The target was an SRPBCC family protein from Actinomycetes, possibly a single domain of it.

Target sequence: MTKWHEMQPADETFFVSAPYVYRYPIELPVPAERVWESLTSDRSVAAWGPGVQSLRWTSPRPFGVGTTREVVLPLHSITVREEYFRWDDGSGYSFFGRAANRPVLRRMAENYELEAIPGGCLFTWTFAVEPTPRSAMLLRLGGPVNKLAFGQMARSSKSYFAKHPLAD

Starting binder sequence: GKKEEREIQKQIKENLAKIDKQAAKGKPPFVEAIFVQLMLFFDYPGFKAKHVFKIFNYVLKKYPDVLQKMDDEAEDDDDGRGRRRR

Structure prediction before any mutation:
């Protein structure tokens, strides 16, 4: 039986107030529209993000604020239920973690922004977390390594879109 | 206790084998190692820093190109902590 551990809700202010915030601006060689199609597709970030094993939207289309999804992290380590609080069609979206099957974080939110630039788009991924007392030790222990790993996860988008410039 | 320690070591072995299998498919073993240590930390009260180091040392030894990738990404952050990584 899966036990769900509720997390504290978040909004856009959490990206300023969180004790840990990781921000990764990545220049992609495709139009923002192509990246938006991927982000809102059935597979979403699971198509290219090594930190996401699989992903299931748990709300019907059309998507927007209040949309939910369930994300499985590598090796079935953690499953997270997410709820969207911002949805700017074509430009970006934001969600917070509602619950996870392990009590890894007290609060988490992610922000996805797309801005058209010459030659492609600027994709900015922001990941904000408030650890539990137990998980705070792991974040401190792995600090710079965690930051590098999250950067690697974000930069995987660049090679993917270079190889898949057209939507399927 | 001793029984829990044996179970933790068994789980490390099993999950490192999964990491190896995923690496053969092109998945980044260092990223997956982070999630293994998170999972085991919350599943086993006796999971400690020594187990984290065992997992990371295995991955660094077997997949040494991850060090170059981490070093390259650290340059983008400009945090100046390259010394603690050597």

All structures and binding outcomes described here were computed predictions, and none came from an experiment.

Variant 1 changed V to D at position 31, in the binder's second helix. According to the model, this likely diminished binding. V31 had rested against the target's M153, and with aspartate there the binder could not be placed reliably. A charge was probably costly beside that nonpolar side chain. The starting design remained the incumbent.

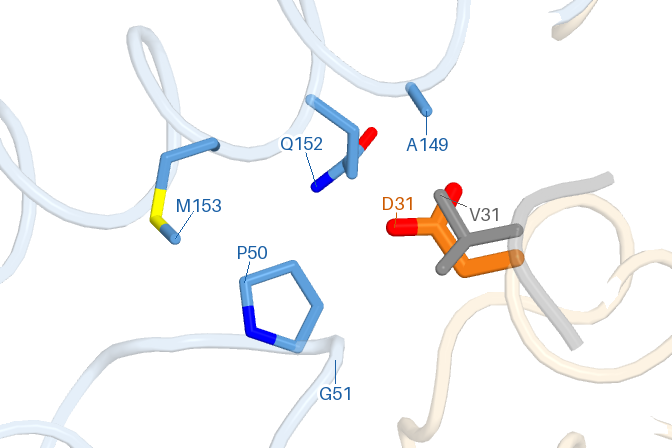
V to D at position 31 near target P50, A149 and M153, with the old side chain gray, the new one orange and target residues blue. Only one of the repeated predictions is pictured each time, with dashes for its possible hydrogen bonds; the text counts only contacts that most of the models share.

Variant 2 changed M to G at position 39, in helix 2. Predicted binding moved neither up nor down relative to the incumbent. M39 had lain against the target's S77 and R102, whereas glycine only grazed R102. The methionine's contacts apparently contributed little, and the change was not kept.

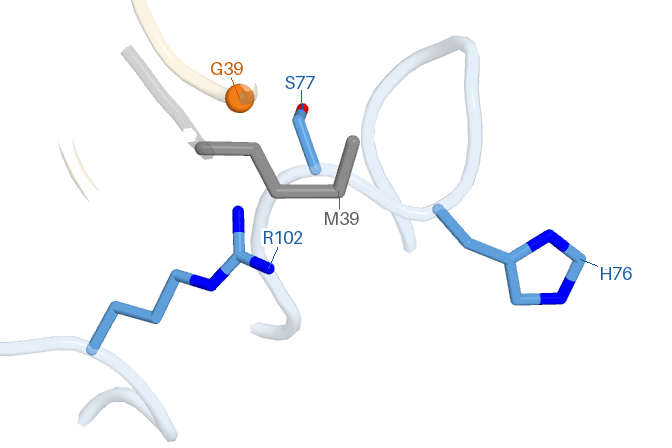
M to G at position 39, beside target H76, S77 and R102.

Variant 3 combined M to V at position 39, A to L at position 49, M to F at position 70 and D to M at position 77. Applied to the incumbent, the set was binding-neutral in the model. The first three positions kept their target partners: S77 and R102, L141, and L148, respectively. In helix 4, M77 reached the target's Y24 and F150, where D77 had made no steady contact. The binder also shifted, and its V31 and F35 left the target's M153, so gains and losses may have cancelled. None of the changes was kept.

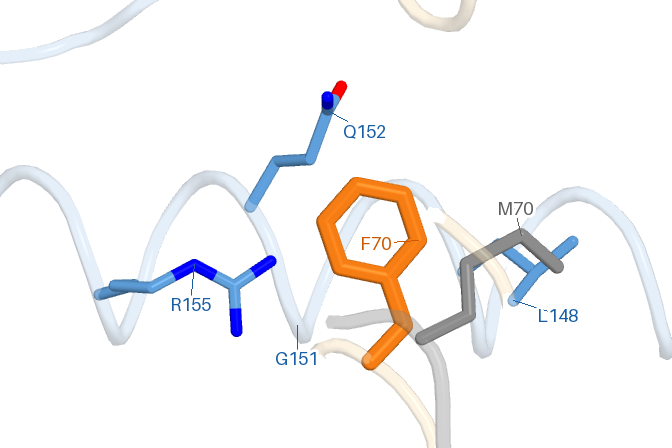
M to F at position 70 near target L148, Q152 and R155, with the old binder laid onto the new pose.

Variant 4 changed L to M at position 38, in helix 2. The model indicated that this likely enhanced binding. L38 had touched the target's I78, and methionine kept that contact while extending to V104 and L138. Its flexible, unbranched chain probably fitted this hydrophobic patch better. Elsewhere, binder M70 gained the target's A149, while binder F35 and Q37 lost M153 and L138. This variant became the incumbent, carrying M38 forward.

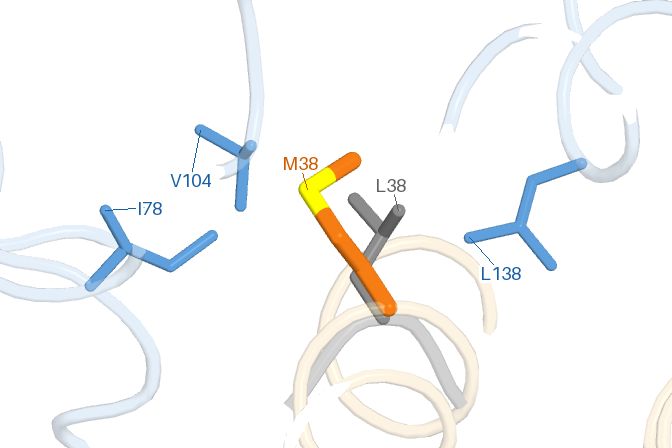
L to M at position 38, among target I78, V104 and L138.

Variant 5 changed V to S at position 31. Modelled binding moved downward from the incumbent. Valine had sat against the target's helical A149 and M153, but serine made only glancing contact with P50, A149 and Q152. Since serine is uncharged, the result suggested that losing nonpolar packing here was a cost in itself. V31 stayed.

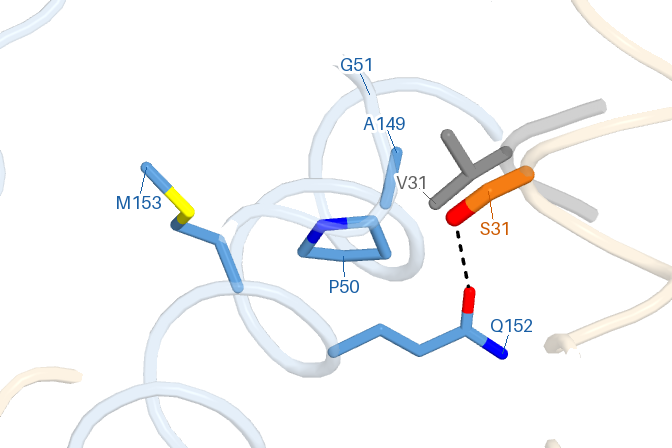
V to S at position 31, near target P50, A149, Q152 and M153.

Variant 6 changed D to W at position 43, at the end of helix 2. This was predicted to disfavor binding. D43 had formed a salt bridge with the target's R102, which tryptophan merely brushed, and binder M38 lost the target's V104 and L138. A large neutral ring seemed a poor substitute for the charge pair, and D43 was retained.

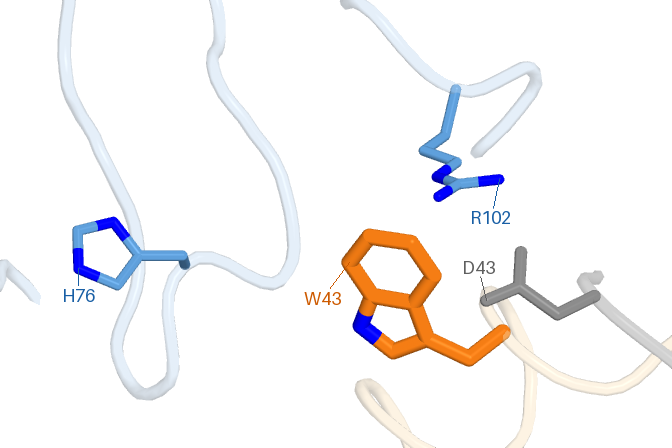
D to W at position 43, beside target H76 and R102.

Variant 7 changed L to F at position 60, in helix 3. By the model's account, this likely had no effect on binding. Neither side chain held a steady contact with the target, which plausibly explained the tolerance. The incumbent stood.

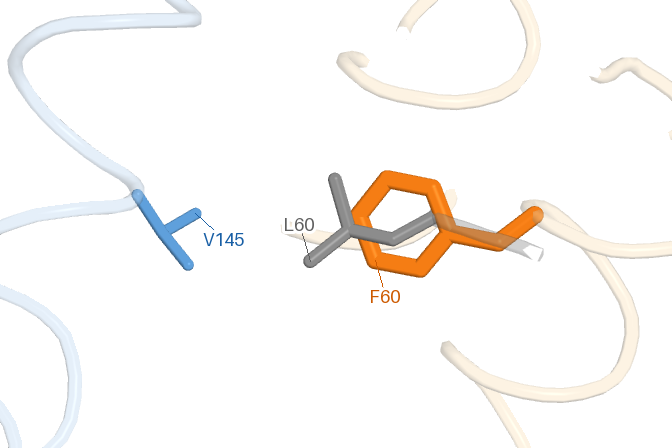
L to F at position 60, shown with target V145.

Variant 8 changed M to Y at position 39. Computed binding fell relative to the incumbent. Tyrosine only skimmed the target's S77 and R102, where methionine had made full contact, and binder E32 and F42 lost the target's L75 and R134. Because glycine had been tolerated, the trouble was more likely the bulky ring than the missing methionine. The change was dropped.

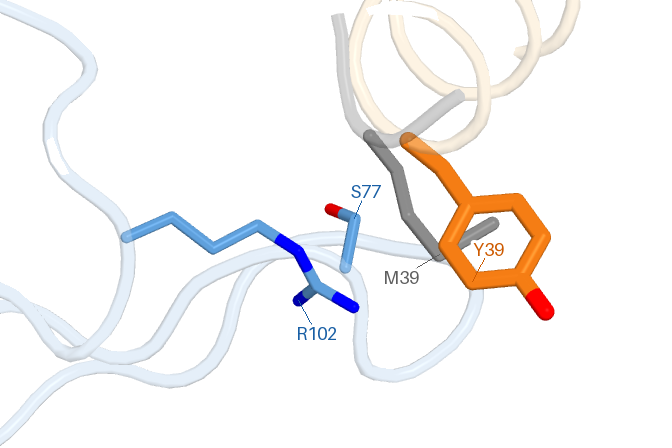
M to Y at position 39, next to target S77 and R102.

Variant 9 changed F to Y at position 35, M to D at position 39, F to V at position 41 and D to W at position 43, all in helix 2. Together they strongly disfavored predicted binding and were discarded. In the incumbent, F35 had met the target's L73 and P74, while F41 had touched R134, M137 and L138 and made a backbone hydrogen bond to R134. The variant had no dependable placement to compare with these. W43 had already been unfavorable alone, but the other changes' shares could not be separated.

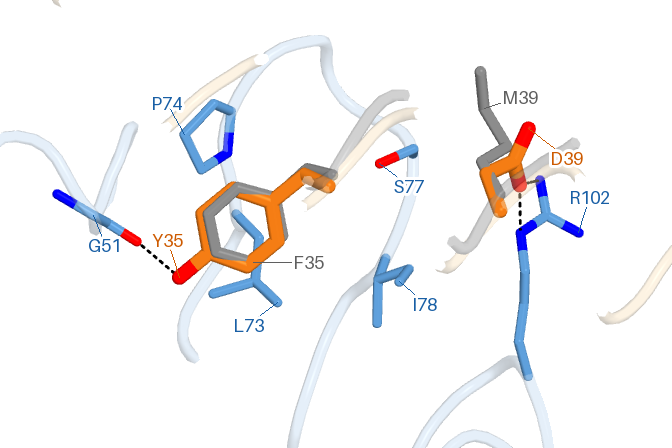
F to Y at position 35 and M to D at position 39, near target L73, P74, S77 and R102.

Variant 10 changed M to Y at position 39, F to N at position 41, A to M at position 49 and E to Y at position 73. From what the model showed, the set likely diminished binding greatly. Binder A49 and E73 had contacted the target's L141 and R155, but the new complex was too uncertain to read. Y39 had been a liability alone, and a polar N41 may have suited the target's M137 and L138 poorly. The incumbent was unchanged.

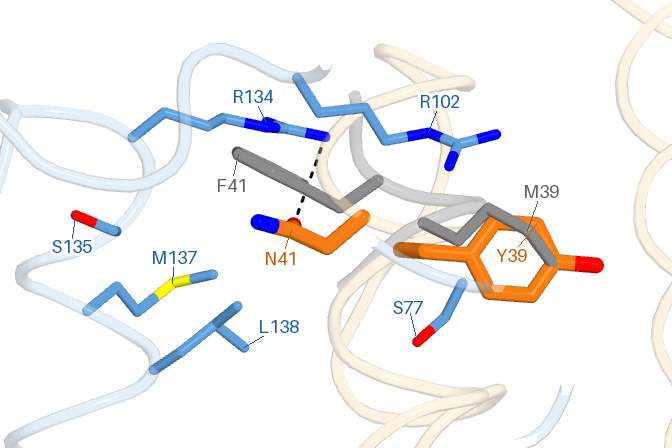
F to N at position 41 and M to Y at position 39, near target S77, R102, R134 and L138.

Variant 11 changed V to E at position 31. Per the model, binding moved sharply downward. Glutamate gave up the target's A149 and M153 for contact with P50 and a hydrogen bond to the G51 backbone. The binder shifted, its M38 and A49 losing the target's L138 and L141. The hydrogen bond apparently could not repay the lost packing, consistent with the other polar replacements here. V31 stayed again.

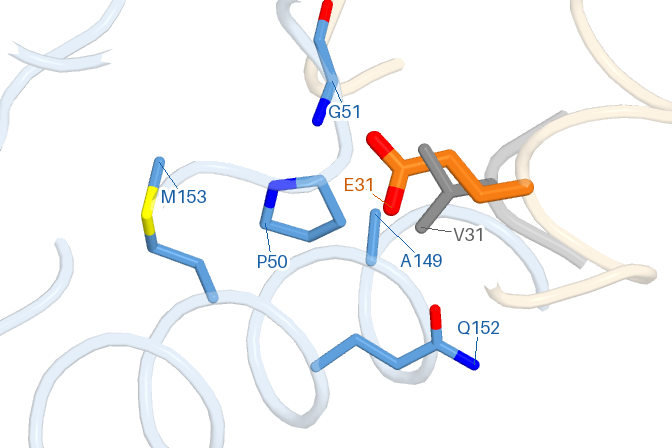
V to E at position 31, near target P50, G51, A149 and M153.

Variant 12 changed F to H at position 30, F to V at position 35, D to Q at position 43 and E to W at position 73. Applied to the incumbent, these heavily disfavored modelled binding and were not kept. No trustworthy bound arrangement emerged. F30 had lacked a steady contact in the incumbent, but the set also removed the ring facing the target's L73 and P74 and the acidic groups beside R102 and R155. Any of these losses could have contributed.

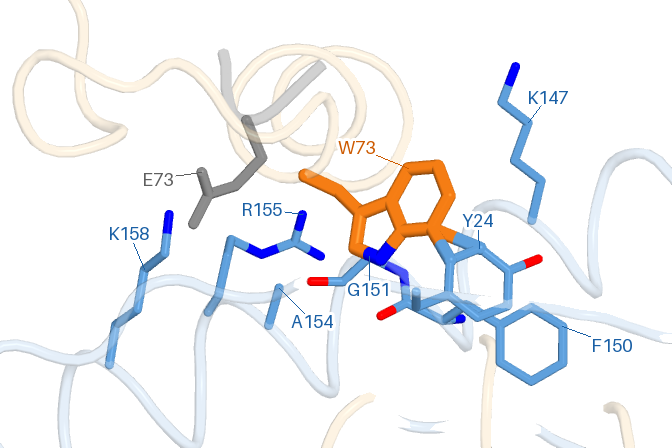
E to W at position 73, near target F150, R155 and K158.

Variant 13 changed F to Q at position 30, E to N at position 32, M to W at position 39 and F to V at position 53. The model suggested that binding was likely much diminished. Q30 gained the target's A149, and W39 kept S77 and R102. However, N32 held only L75 where E32 had also touched P74, and both position 53 and binder A49 lost the target's L141. Looser helix 3 packing and bulk at position 39 were plausible causes, though neither was isolated. The variant was set aside.

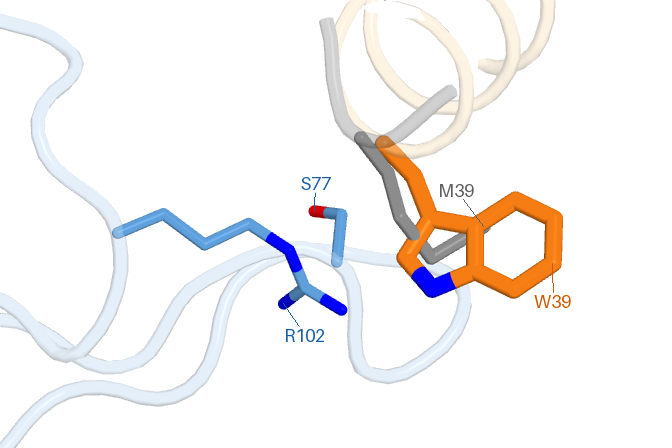
M to W at position 39, beside target S77 and R102.

Variant 14 changed E to L at position 32, F to L at position 35, F to L at position 42 and D to M at position 43. Predicted binding dropped far below that of the incumbent, which stayed. In a shifted pose, L32 kept the target's L75 but not P74, and L35 added S77 to L73 and P74. L42 retained the target's P103 and V104 while trading R134 and S135 for R102. M43 made no steady contact, so the lost salt bridge was one suspect among several.

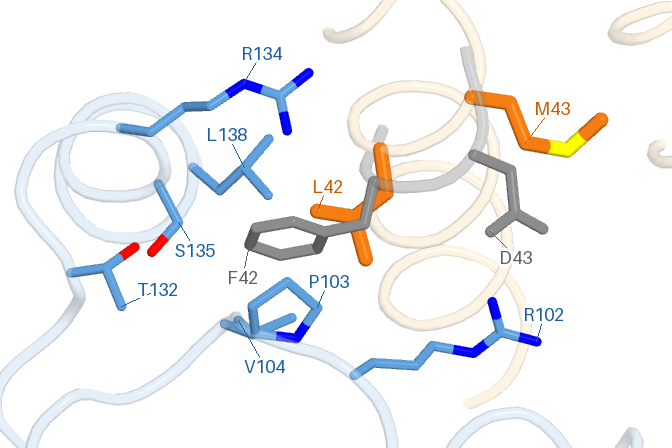
F to L at position 42 and D to M at position 43, near target R102, P103, V104 and R134.

Variant 15 changed R to Y at position 81, in the binder's C-terminal loop. This was computed to be binding-neutral and was not kept. Tyrosine settled against the target's K147, which arginine had scarcely reached. A closer contact from a probably mobile tail seemed to be worth little.

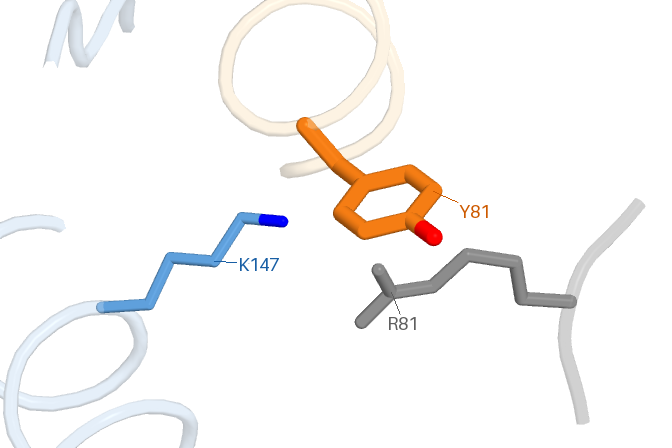
R to Y at position 81 beside target K147, with the old binder laid onto the new pose.

Variant 16 changed F to L at position 35 alone. According to the model, this likely weakened binding. Leucine still touched the target's L73 and P74, but binder A49 and F56 lost the target's L141 and V145. The local partners did not explain the result, although the larger ring may have filled the site better and steadied the binder. F35 was retained.

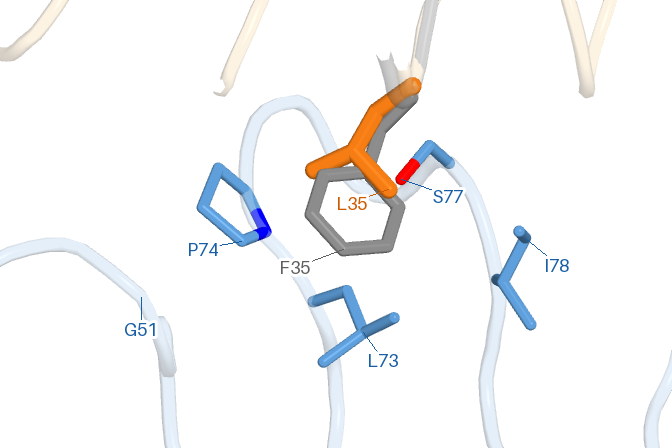
F to L at position 35, near target L73, P74 and I78.

Variant 17 changed F to A at position 42, in helix 2. Modelled binding moved sharply upward. F42 had contacted the target's P103, V104, R134 and S135, whereas alanine touched only R102. Neighboring binder F41 now reached the target's V104 and S135, and binder P45 gained a backbone hydrogen bond to R134, although some contacts with the target's M137, L138 and L141 lapsed. The ring had perhaps kept this end of the helix from seating closely. This variant became the incumbent, carrying M38 and A42.

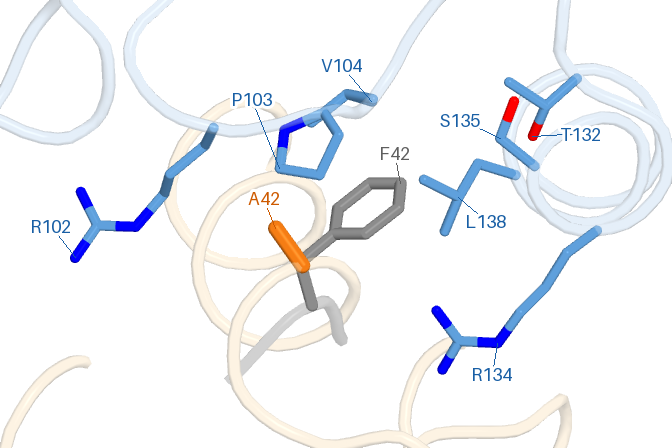
F to A at position 42, among target R102, P103, V104, R134 and S135.

Variant 18 changed E to L at position 32, I to V at position 34, F to V at position 41 and D to I at position 71. Applied to the incumbent, the set favored predicted binding. L32 contacted the target's P74 as well as L75, and I71 in helix 4 lay against L148, which aspartate had only grazed. V34 kept the target's N146. V41 lost the target's V104 but preserved R134, S135, L138 and the backbone hydrogen bond. Binder F35 regained the target's M153, and binder Q37 and M38 regained L138. Better matching of nonpolar surfaces was a reasonable explanation, but no single change could be credited. All four were carried forward.

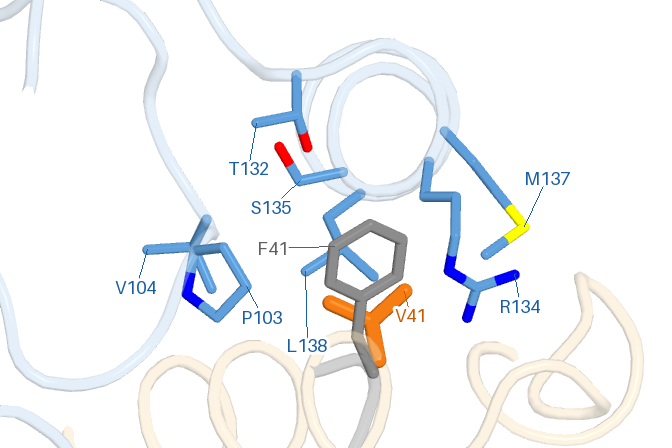
F to V at position 41, near target V104, R134, S135 and L138.

Variant 18 was the best design overall and was predicted to bind far better than the start, from which it differed by L32, V34, M38, V41, A42 and I71.

Final binder sequence: GKKEEREIQKQIKENLAKIDKQAAKGKPPFVLAVFVQMMLVADYPGFKAKHVFKIFNYVLKKYPDVLQKMIDEAEDDDDGRGRRRR

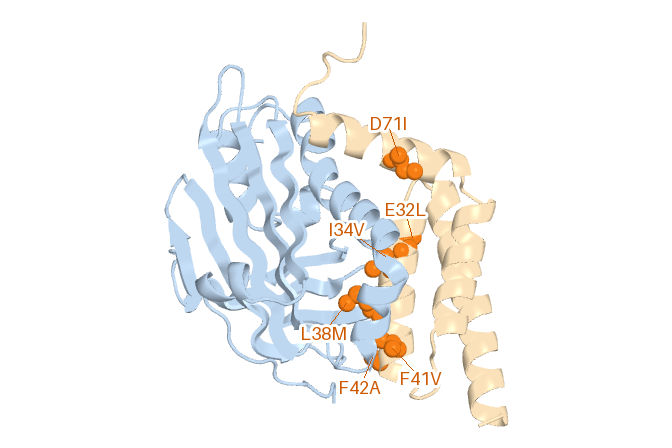
The whole final complex, with the target pale blue, the binder pale orange and side chains that differ from the start as orange spheres.

The predictions favored a largely hydrophobic interface carried by the binder's second helix. They preferred a nonpolar valine at position 31 against the target's A149 and M153, phenylalanine at 35 against L73 and P74, and a flexible methionine at 38 near I78 and L138. At the helix end, they favored a small alanine at 42 and an acidic residue at 43 to pair with the target's R102, with backbone hydrogen bonds from binder positions 41, 44 and 45 to the target's R134. Binder V52, F53 and F56 added nonpolar contacts along the target's M137 to V145 stretch, and helix 4 covered L148 and R155. Binder L32, V34, V41 and I71 were supported only as a group.

The predictions argued against polar or charged residues at binder position 31, trimming F35 to leucine, bulky rings at 39 or 42, and giving up the charge at 43. Adding a ring at position 60 or 81 brought no expected benefit.